# Minibinder variants against a Nocardia HIT domain-containing protein

The target is a HIT domain-containing protein from Nocardia.

Target sequence: MGPVVYADEVVVVTHRVLGAGTGVVPGYLFVEPRRHVGNLAHLTWEEAQALARAVWCGARALDAEFAPRHVFSMIAGRSVAHLHQHLFVRPRSMPEEFAWHDVDSWTGGERLDAEGLVLLCSKLSRWFGE

Starting binder: SNLSSAEQAAAMQAEALSGMPSLVYVLDMPRDATDEEVMERFNEAVDEAERYFDDRGPERPFIVLIVNFIDN

Here is the predicted structure of the unmutated complex.
Amino acid sequence: MGPVVYADEVVVVTHRVLGAGTGVVPGYLFVEPRRHVGNLAHLTWEEAQALARAVWCGARALDAEFAPRHVFSMIAGRSVAHLHQHLFVRPRSMPEEFAWHDVDSWTGGERLDAEGLVLLCSKLSRWFGE
Amino acid sequence: SNLSSAEQAAAMQAEALSGMPSLVYVLDMPRDATDEEVMERFNEAVDEAERYFDDRGPERPFIVLIVNFIDN
């Protein structure tokens, strides 16, 4: 689990830390319920609302901090080991000929070390209070 | 009303995002698709959306993909 961007009694938002040795590609979040839940149908109504609100806050945070072309999100509509929603941006500097799934192999973009990632998460967290 | 998990998620996302420009897109997958197959298809859908919207000017829509699992 990567650094926490936001957490309350119901949901947790973390930053993805995939990337070996060359640093972390910034701007990829996971939004998930704190309770161990594997299926959307098992969320309480309050949990479903809190998850959706956290996604909204996270999308605004990513938009503000990265000024991306798009903010993307994905969630699986079936049972999984641990329910989570992906929320991320494509770096604006990434050439359009690169497919998104090549982002971890693309060498031309900004990557963050551990300290830079903590600072980014601090900036993103400010969007979850209001 | 008894919405499926994917339909419930779509409704909640649409409500949560009503204040910003967004698109909610449902992606059908076989029920037995592996996590790797889902991620691969998701990455393809992201690339397709990028090509479809590449000349939209300064507007930055939030694009939500909800994976719906279907039989066969």

All structures and binding effects here are predictions, not measurements, and may be mistaken.

1. The first step, I63M in the binder's second strand, performs about as well as the starting design in silico. Methionine keeps the backbone hydrogen bonds to target V71 and S73 and still rests against F72, but gives up isoleucine's contact with target H70. The preserved strand pairing may be why so little changes. I63 stays.

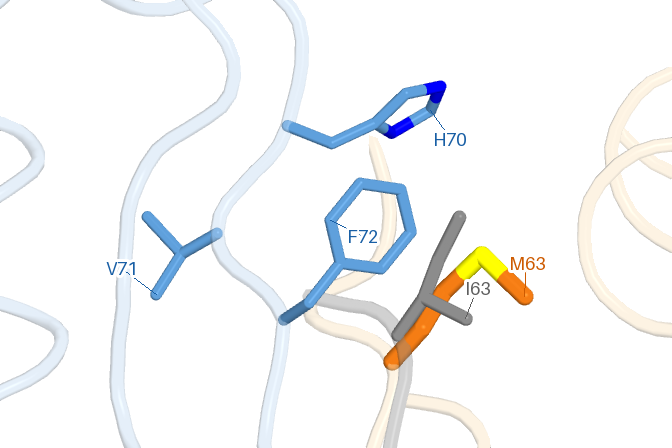
I63M beside target H70, V71 and F72, with the old side chain gray, the new one orange and target residues blue. Dashes in these pictures mark polar contacts in a single prediction; the description keeps to bonds found in a majority of the models.

2. R31G, in a binder loop, leaves predicted binding about the same and is not kept. A backbone hydrogen bond to target R78 fades to a glancing contact, which suggests that neither this bond nor the binder's arginine side chain contributes much.

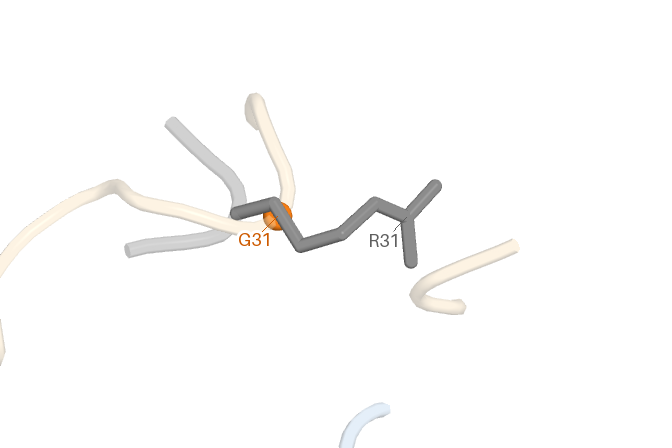
R31G, with no target residue close enough to be drawn.

3. With V64T in the second strand, the design is predicted to bind more weakly. Valine lies against target S73, while the threonine variant cannot be placed reliably on the target. The two side chains have nearly the same shape, so the likely cost is a hydroxyl where a nonpolar group is preferred. V64 stays.

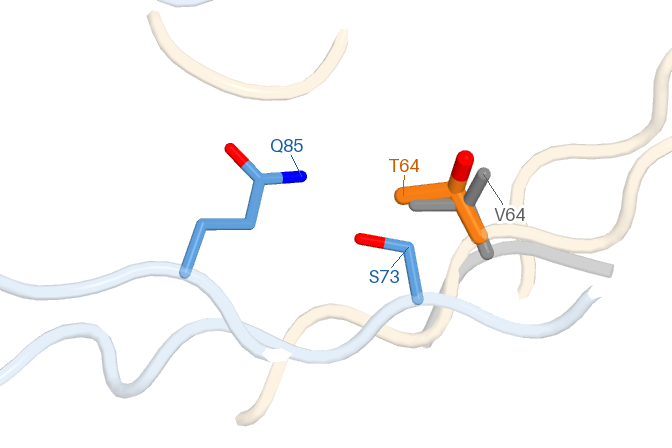
V64T with target S73 and Q85.

4. R31E in the loop and D54E in the binder's second helix together roughly match the best design so far in silico. E31 retains the backbone hydrogen bond to target R78, and binder residue 54 only grazes target R69 in either form. Negative charge at 31 brings no evident benefit, and neither substitution is kept.

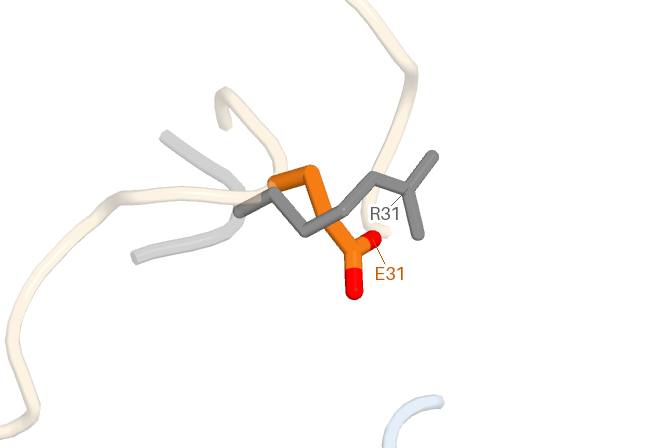
R31E, with no target residue near enough to show.

5. The pair F53R and R60Q underperforms in silico and is dropped. Beforehand, binder F53 brushes target H70, while binder R60 touches target A67 and hydrogen bonds to the backbone of P68. Glutamine would remove a positive charge near target R92, but the variant has no dependable modelled placement, and the loss cannot be assigned to either substitution.

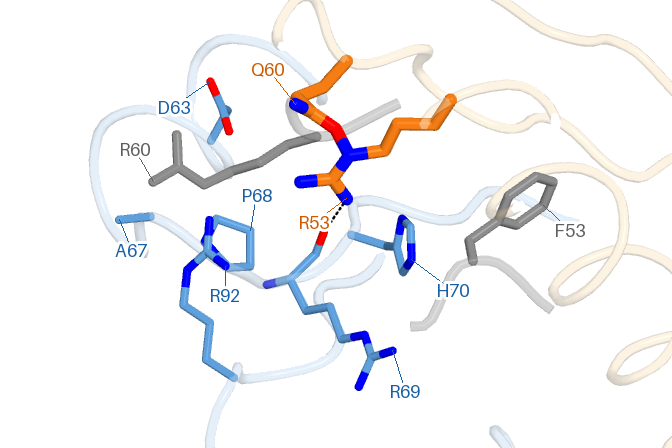
R60Q and F53R with target D63, A67, P68, R69, H70 and R92.

6. Q8R, in the binder's first helix, makes no appreciable difference to predicted binding. Glutamine only skims target W45 and arginine finds no lasting partner, so the position appears peripheral. Q8 stays.

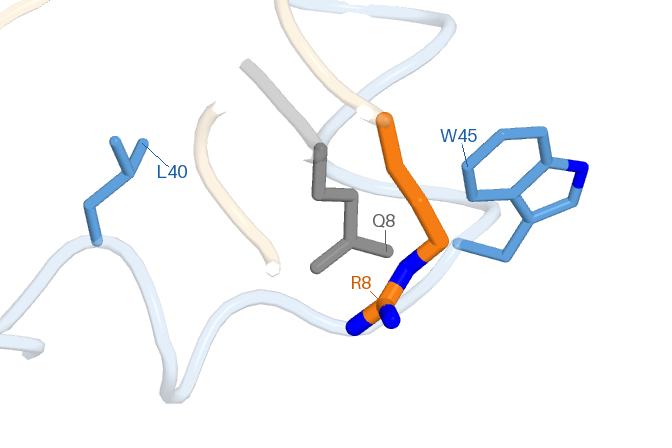
Q8R with target L40 and W45.

7. F62V, in the second strand, outperforms the starting design by a wide margin in silico. Phenylalanine contacts target V55, A59, V71, F72, S73 and L87, whereas valine reaches only A59 and V71. However, binder P61 gains a backbone hydrogen bond with target V71, and binder M20 settles against target A59. The smaller side chain, well suited to a strand, plausibly lets the surrounding binder seat better. This becomes the best design so far.

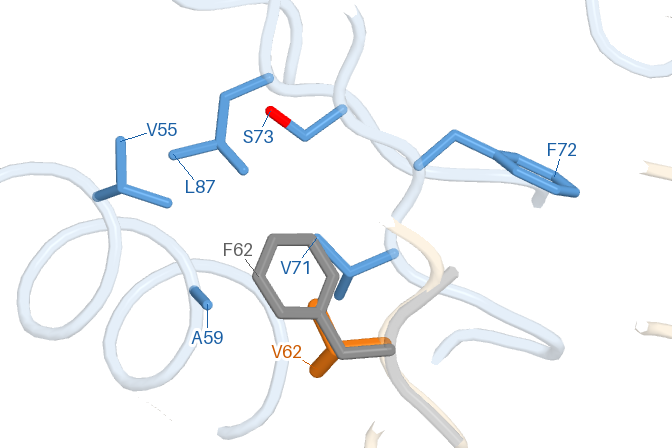
F62V with target V55, A59, V71, F72, S73 and L87.

8. At the same position, V62E is predicted to bind far more weakly. Valine's fit against target A59 and V71 gives way to a complex with no reliable arrangement. Burying a carboxylate against these nonpolar residues is probably costly, so the site seems to need hydrophobicity as well as modest size. V62 stays.

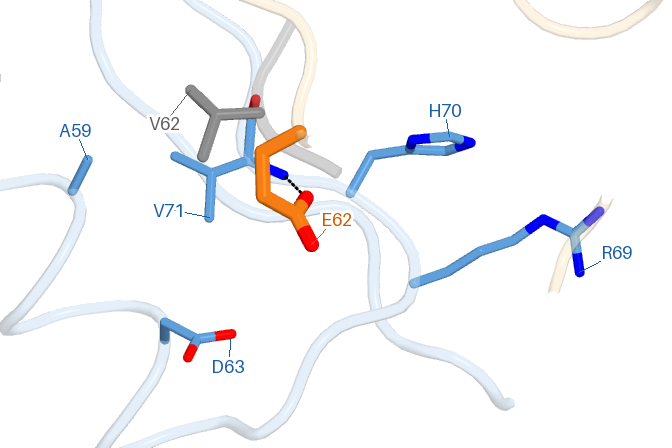
V62E with target A59, D63, R69, H70 and V71.

9. P61S, one residue earlier in the strand, is predicted to bind more tightly and is carried forward. Proline leans on target H70 and pairs with the backbone of V71. Serine keeps that pairing, extends it to target R69 and hydrogen bonds to H70. Its backbone NH and hydroxyl, both absent from proline, probably explain the gain. Elsewhere, binder F53 and L65 gain contact with target H70 and M74 respectively, although binder V67 loses its backbone bond to target G77.

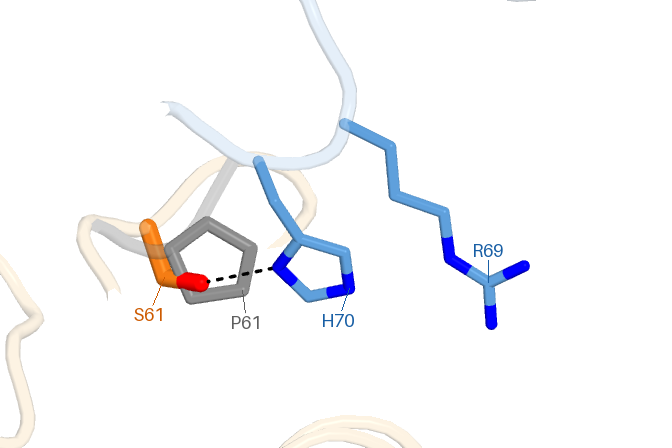
P61S with target R69 and H70.

10. L17S, in the first helix, underperforms heavily in silico and is discarded. Leucine lies against target W56, and with serine the binder has no trustworthy modelled position. A small polar side chain likely leaves the broad tryptophan ring uncovered, removing a hydrophobic anchor for the helix.

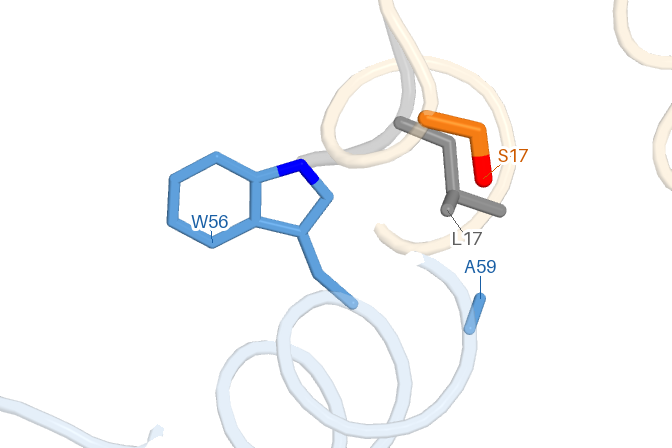
L17S with target W56 and A59.

11. P58I, in the loop before the second strand, outperforms the best design so far in silico and is kept. Proline has no persistent contact with the target, while isoleucine makes a backbone hydrogen bond to target R69. The benefit may come from releasing the loop from proline's constraint, since no packing by the new side chain is evident.

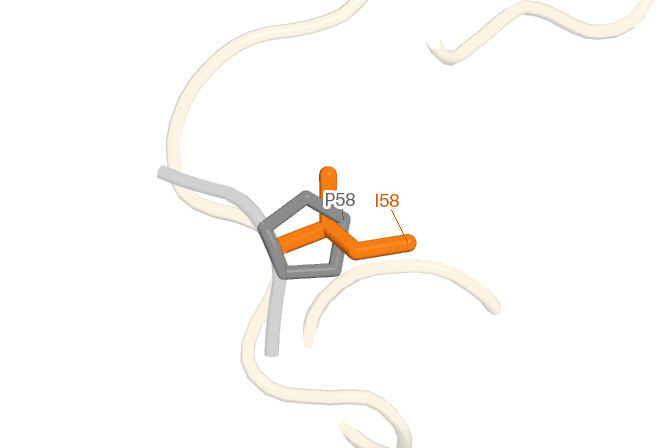
P58I, with no target residue within drawing distance.

12. F53A, in the second helix, weakens predicted binding, so F53 stays. Phenylalanine only brushes target R69 and H70, and alanine still brushes H70, so the direct contacts explain little. Further away, binder F42 loses target A76, binder L65 loses target W100, and binder R60 approaches the like charge of target R92. The ring may help hold the binder in shape.

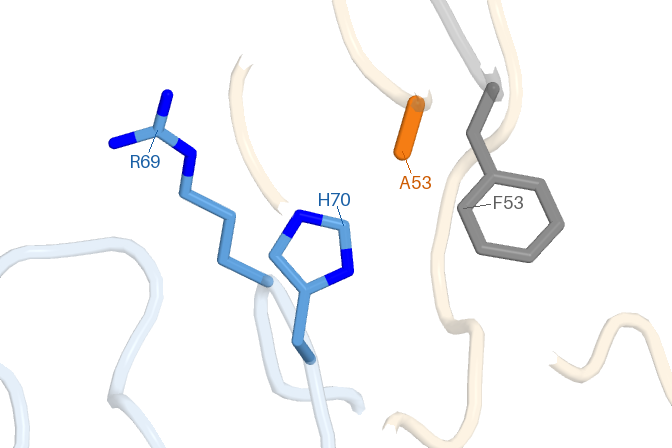
F53A with target R69 and H70.

13. D54E, now on its own, comes out level with the best design so far in silico. In this background aspartate forms a salt bridge with target R69, while the longer glutamate holds no steady contact. The bridge therefore seems to add little. D54 stays.

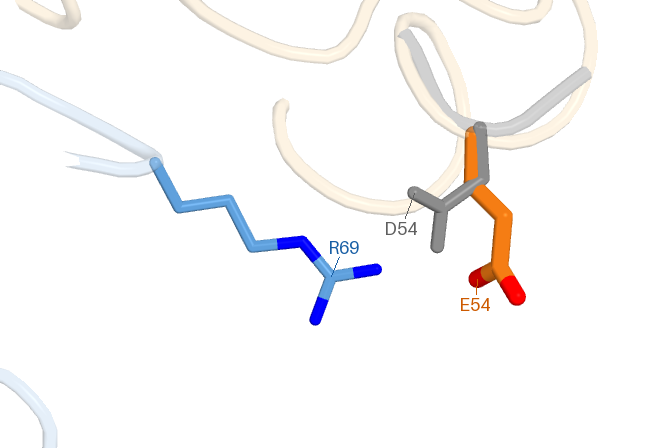
D54E with target R69.

14. Q8R, applied to the current background, again has a neutral predicted effect and is not kept. Both side chains make only fleeting contact with target W45, consistent with a position at the rim of the interface.

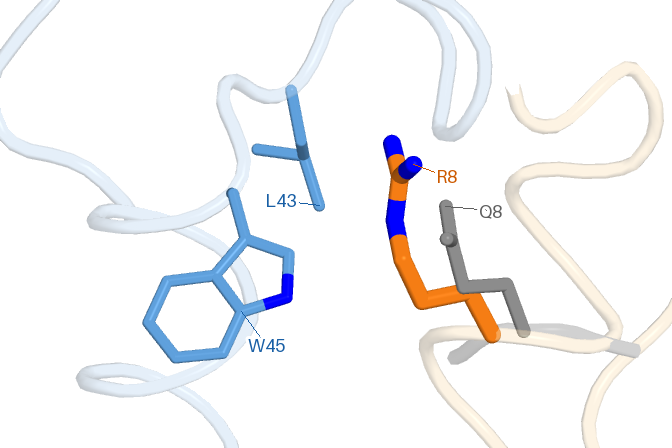
Q8R with target L43 and W45.

15. With A9L in the first helix and F42M in the second, the binder is predicted to bind more tightly, and both are carried forward. Alanine touches target L40, whereas leucine reaches L43 and A48. Methionine keeps phenylalanine's contacts with target M74 and A76 but not W100. Better hydrophobic fit is a reasonable explanation, though neither substitution is tested alone. The gain comes despite losing the backbone bond between binder I58 and target R69.

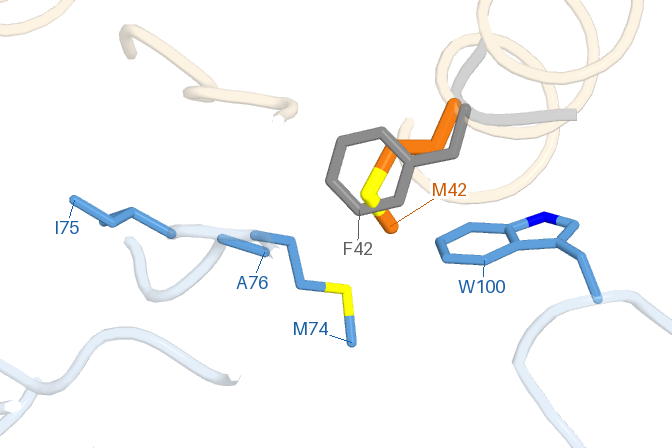
F42M with target M74, I75, A76 and W100.

16. E50S in the second helix and V67I in the second strand leave predicted binding essentially unchanged. Serine largely gives up glutamate's contact with target H70. Isoleucine keeps valine's contacts with target I75 and A76 and adds a backbone bond to G77. The effects may cancel or may each be small, and neither substitution is adopted.

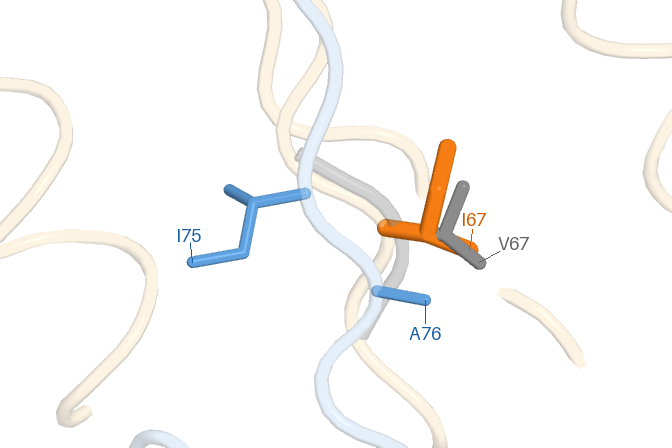
V67I with target I75 and A76.

17. L17P combined with I63W underperforms by a large margin in silico and is dropped. Proline still touches target W56, even adding a backbone hydrogen bond, and tryptophan preserves the strand pairing and the contacts with target H70 and F72. However, binder A16, M20 and V46 lose their respective contacts with target A52, A59 and F72. Proline may distort the first helix, or tryptophan may crowd its neighbours; this step cannot separate the two.

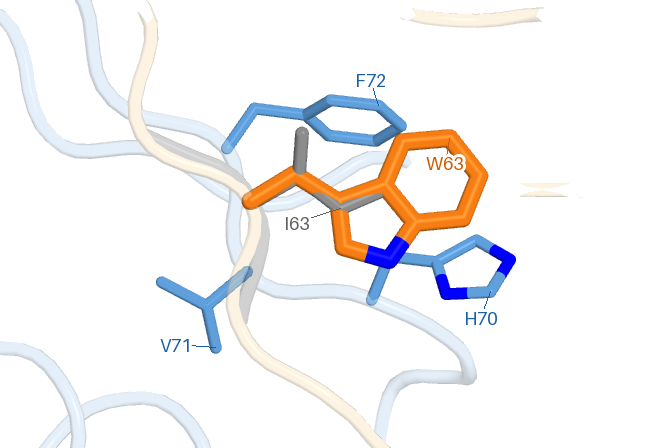
I63W with target H70, V71 and F72.

18. V64L performs on a par with the best design so far in silico and is not kept. Leucine rests on target S73 as valine does. Binder I66 gains contact with target I75, while binder V62 loses target A59 and V71. Taken with V64T, this suggests that position 64 tolerates a little extra bulk better than polarity.

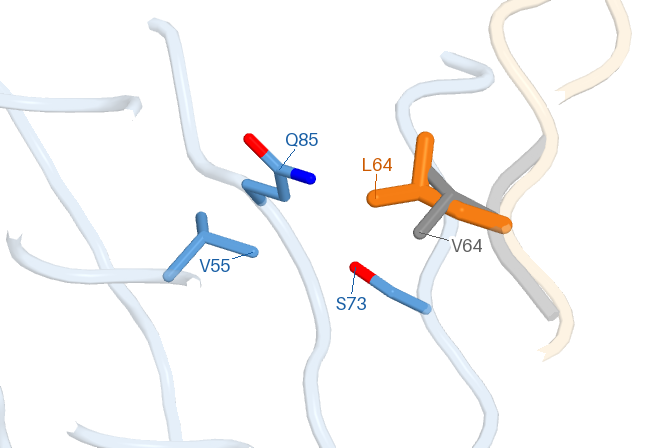
V64L with target V55, S73 and Q85.

19. With I63R and I66R, both in the second strand, the design is predicted to bind far more weakly. Binder R63 keeps isoleucine's contacts and adds a hydrogen bond to target H70. Binder R66 turns a marginal position into one that touches target L40 and hydrogen bonds to Q85. Meanwhile, target R69 trades its salt bridge with binder D54 for one with E50, and binder E59 loses its backbone bond to target R92. The new bonds may not repay the cost of partly burying charge, though neither arginine can be singled out. Both are discarded.

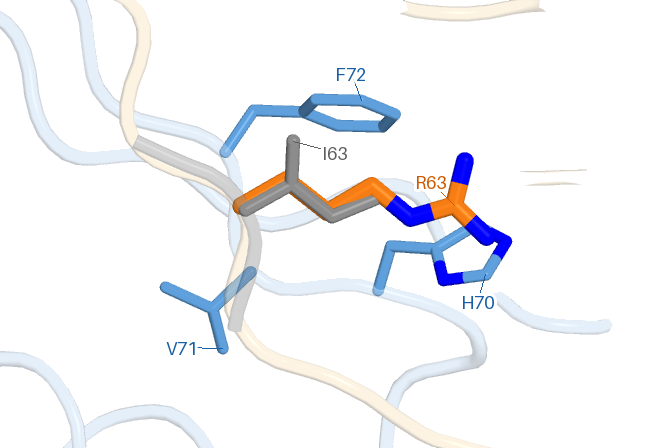
I63R with target H70, V71 and F72.

The best design overall comes from step 15 and carries A9L, F42M, P58I, P61S and F62V. It far outperforms the start in silico, and its interface is modelled with confidence.

Final binder: SNLSSAEQLAAMQAEALSGMPSLVYVLDMPRDATDEEVMERMNEAVDEAERYFDDRGIERSVIVLIVNFIDN

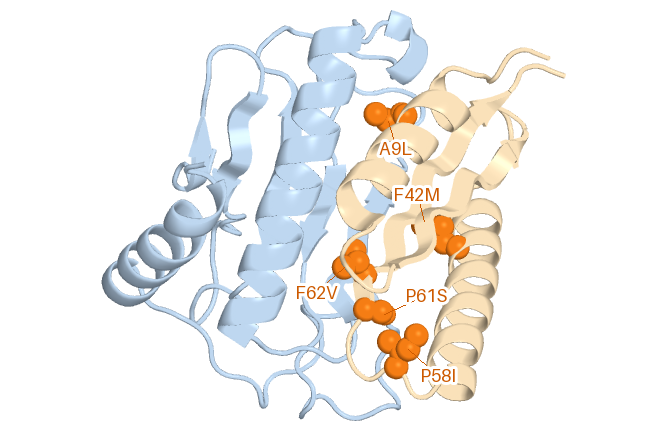
The final complex, with the target pale blue, the binder pale orange and side chains that differ from the start as orange spheres.

Against this target, the predictions favor a binder strand whose positions 61, 63, 65 and 67 pair with the target backbone from R69 to I75. Serine is favored over proline at 61, where it also bonds to target H70, and isoleucine over proline at loop position 58. Binder position 62 does best with a compact hydrophobic residue against target A59 and V71: valine is strongly preferred to phenylalanine or glutamate. Isoleucine or methionine suits binder position 63, and valine or leucine suits 64.

Around the strand, the predictions favor hydrophobic support from the binder's helices: leucine at 17 against target W56, phenylalanine at 53, and the pair L9 and M42, which meet target L43 and A48 and target M74 and A76 respectively. The substitutions tried at binder positions 8, 31 and 54 make little predicted difference. The models disfavor polar replacements at 17, 62 and 64, as well as the pairs F53R with R60Q, L17P with I63W, and I63R with I66R. Added contacts alone are a poor guide, since predicted binding appears to depend more on side chains that fit and let the strand pair cleanly.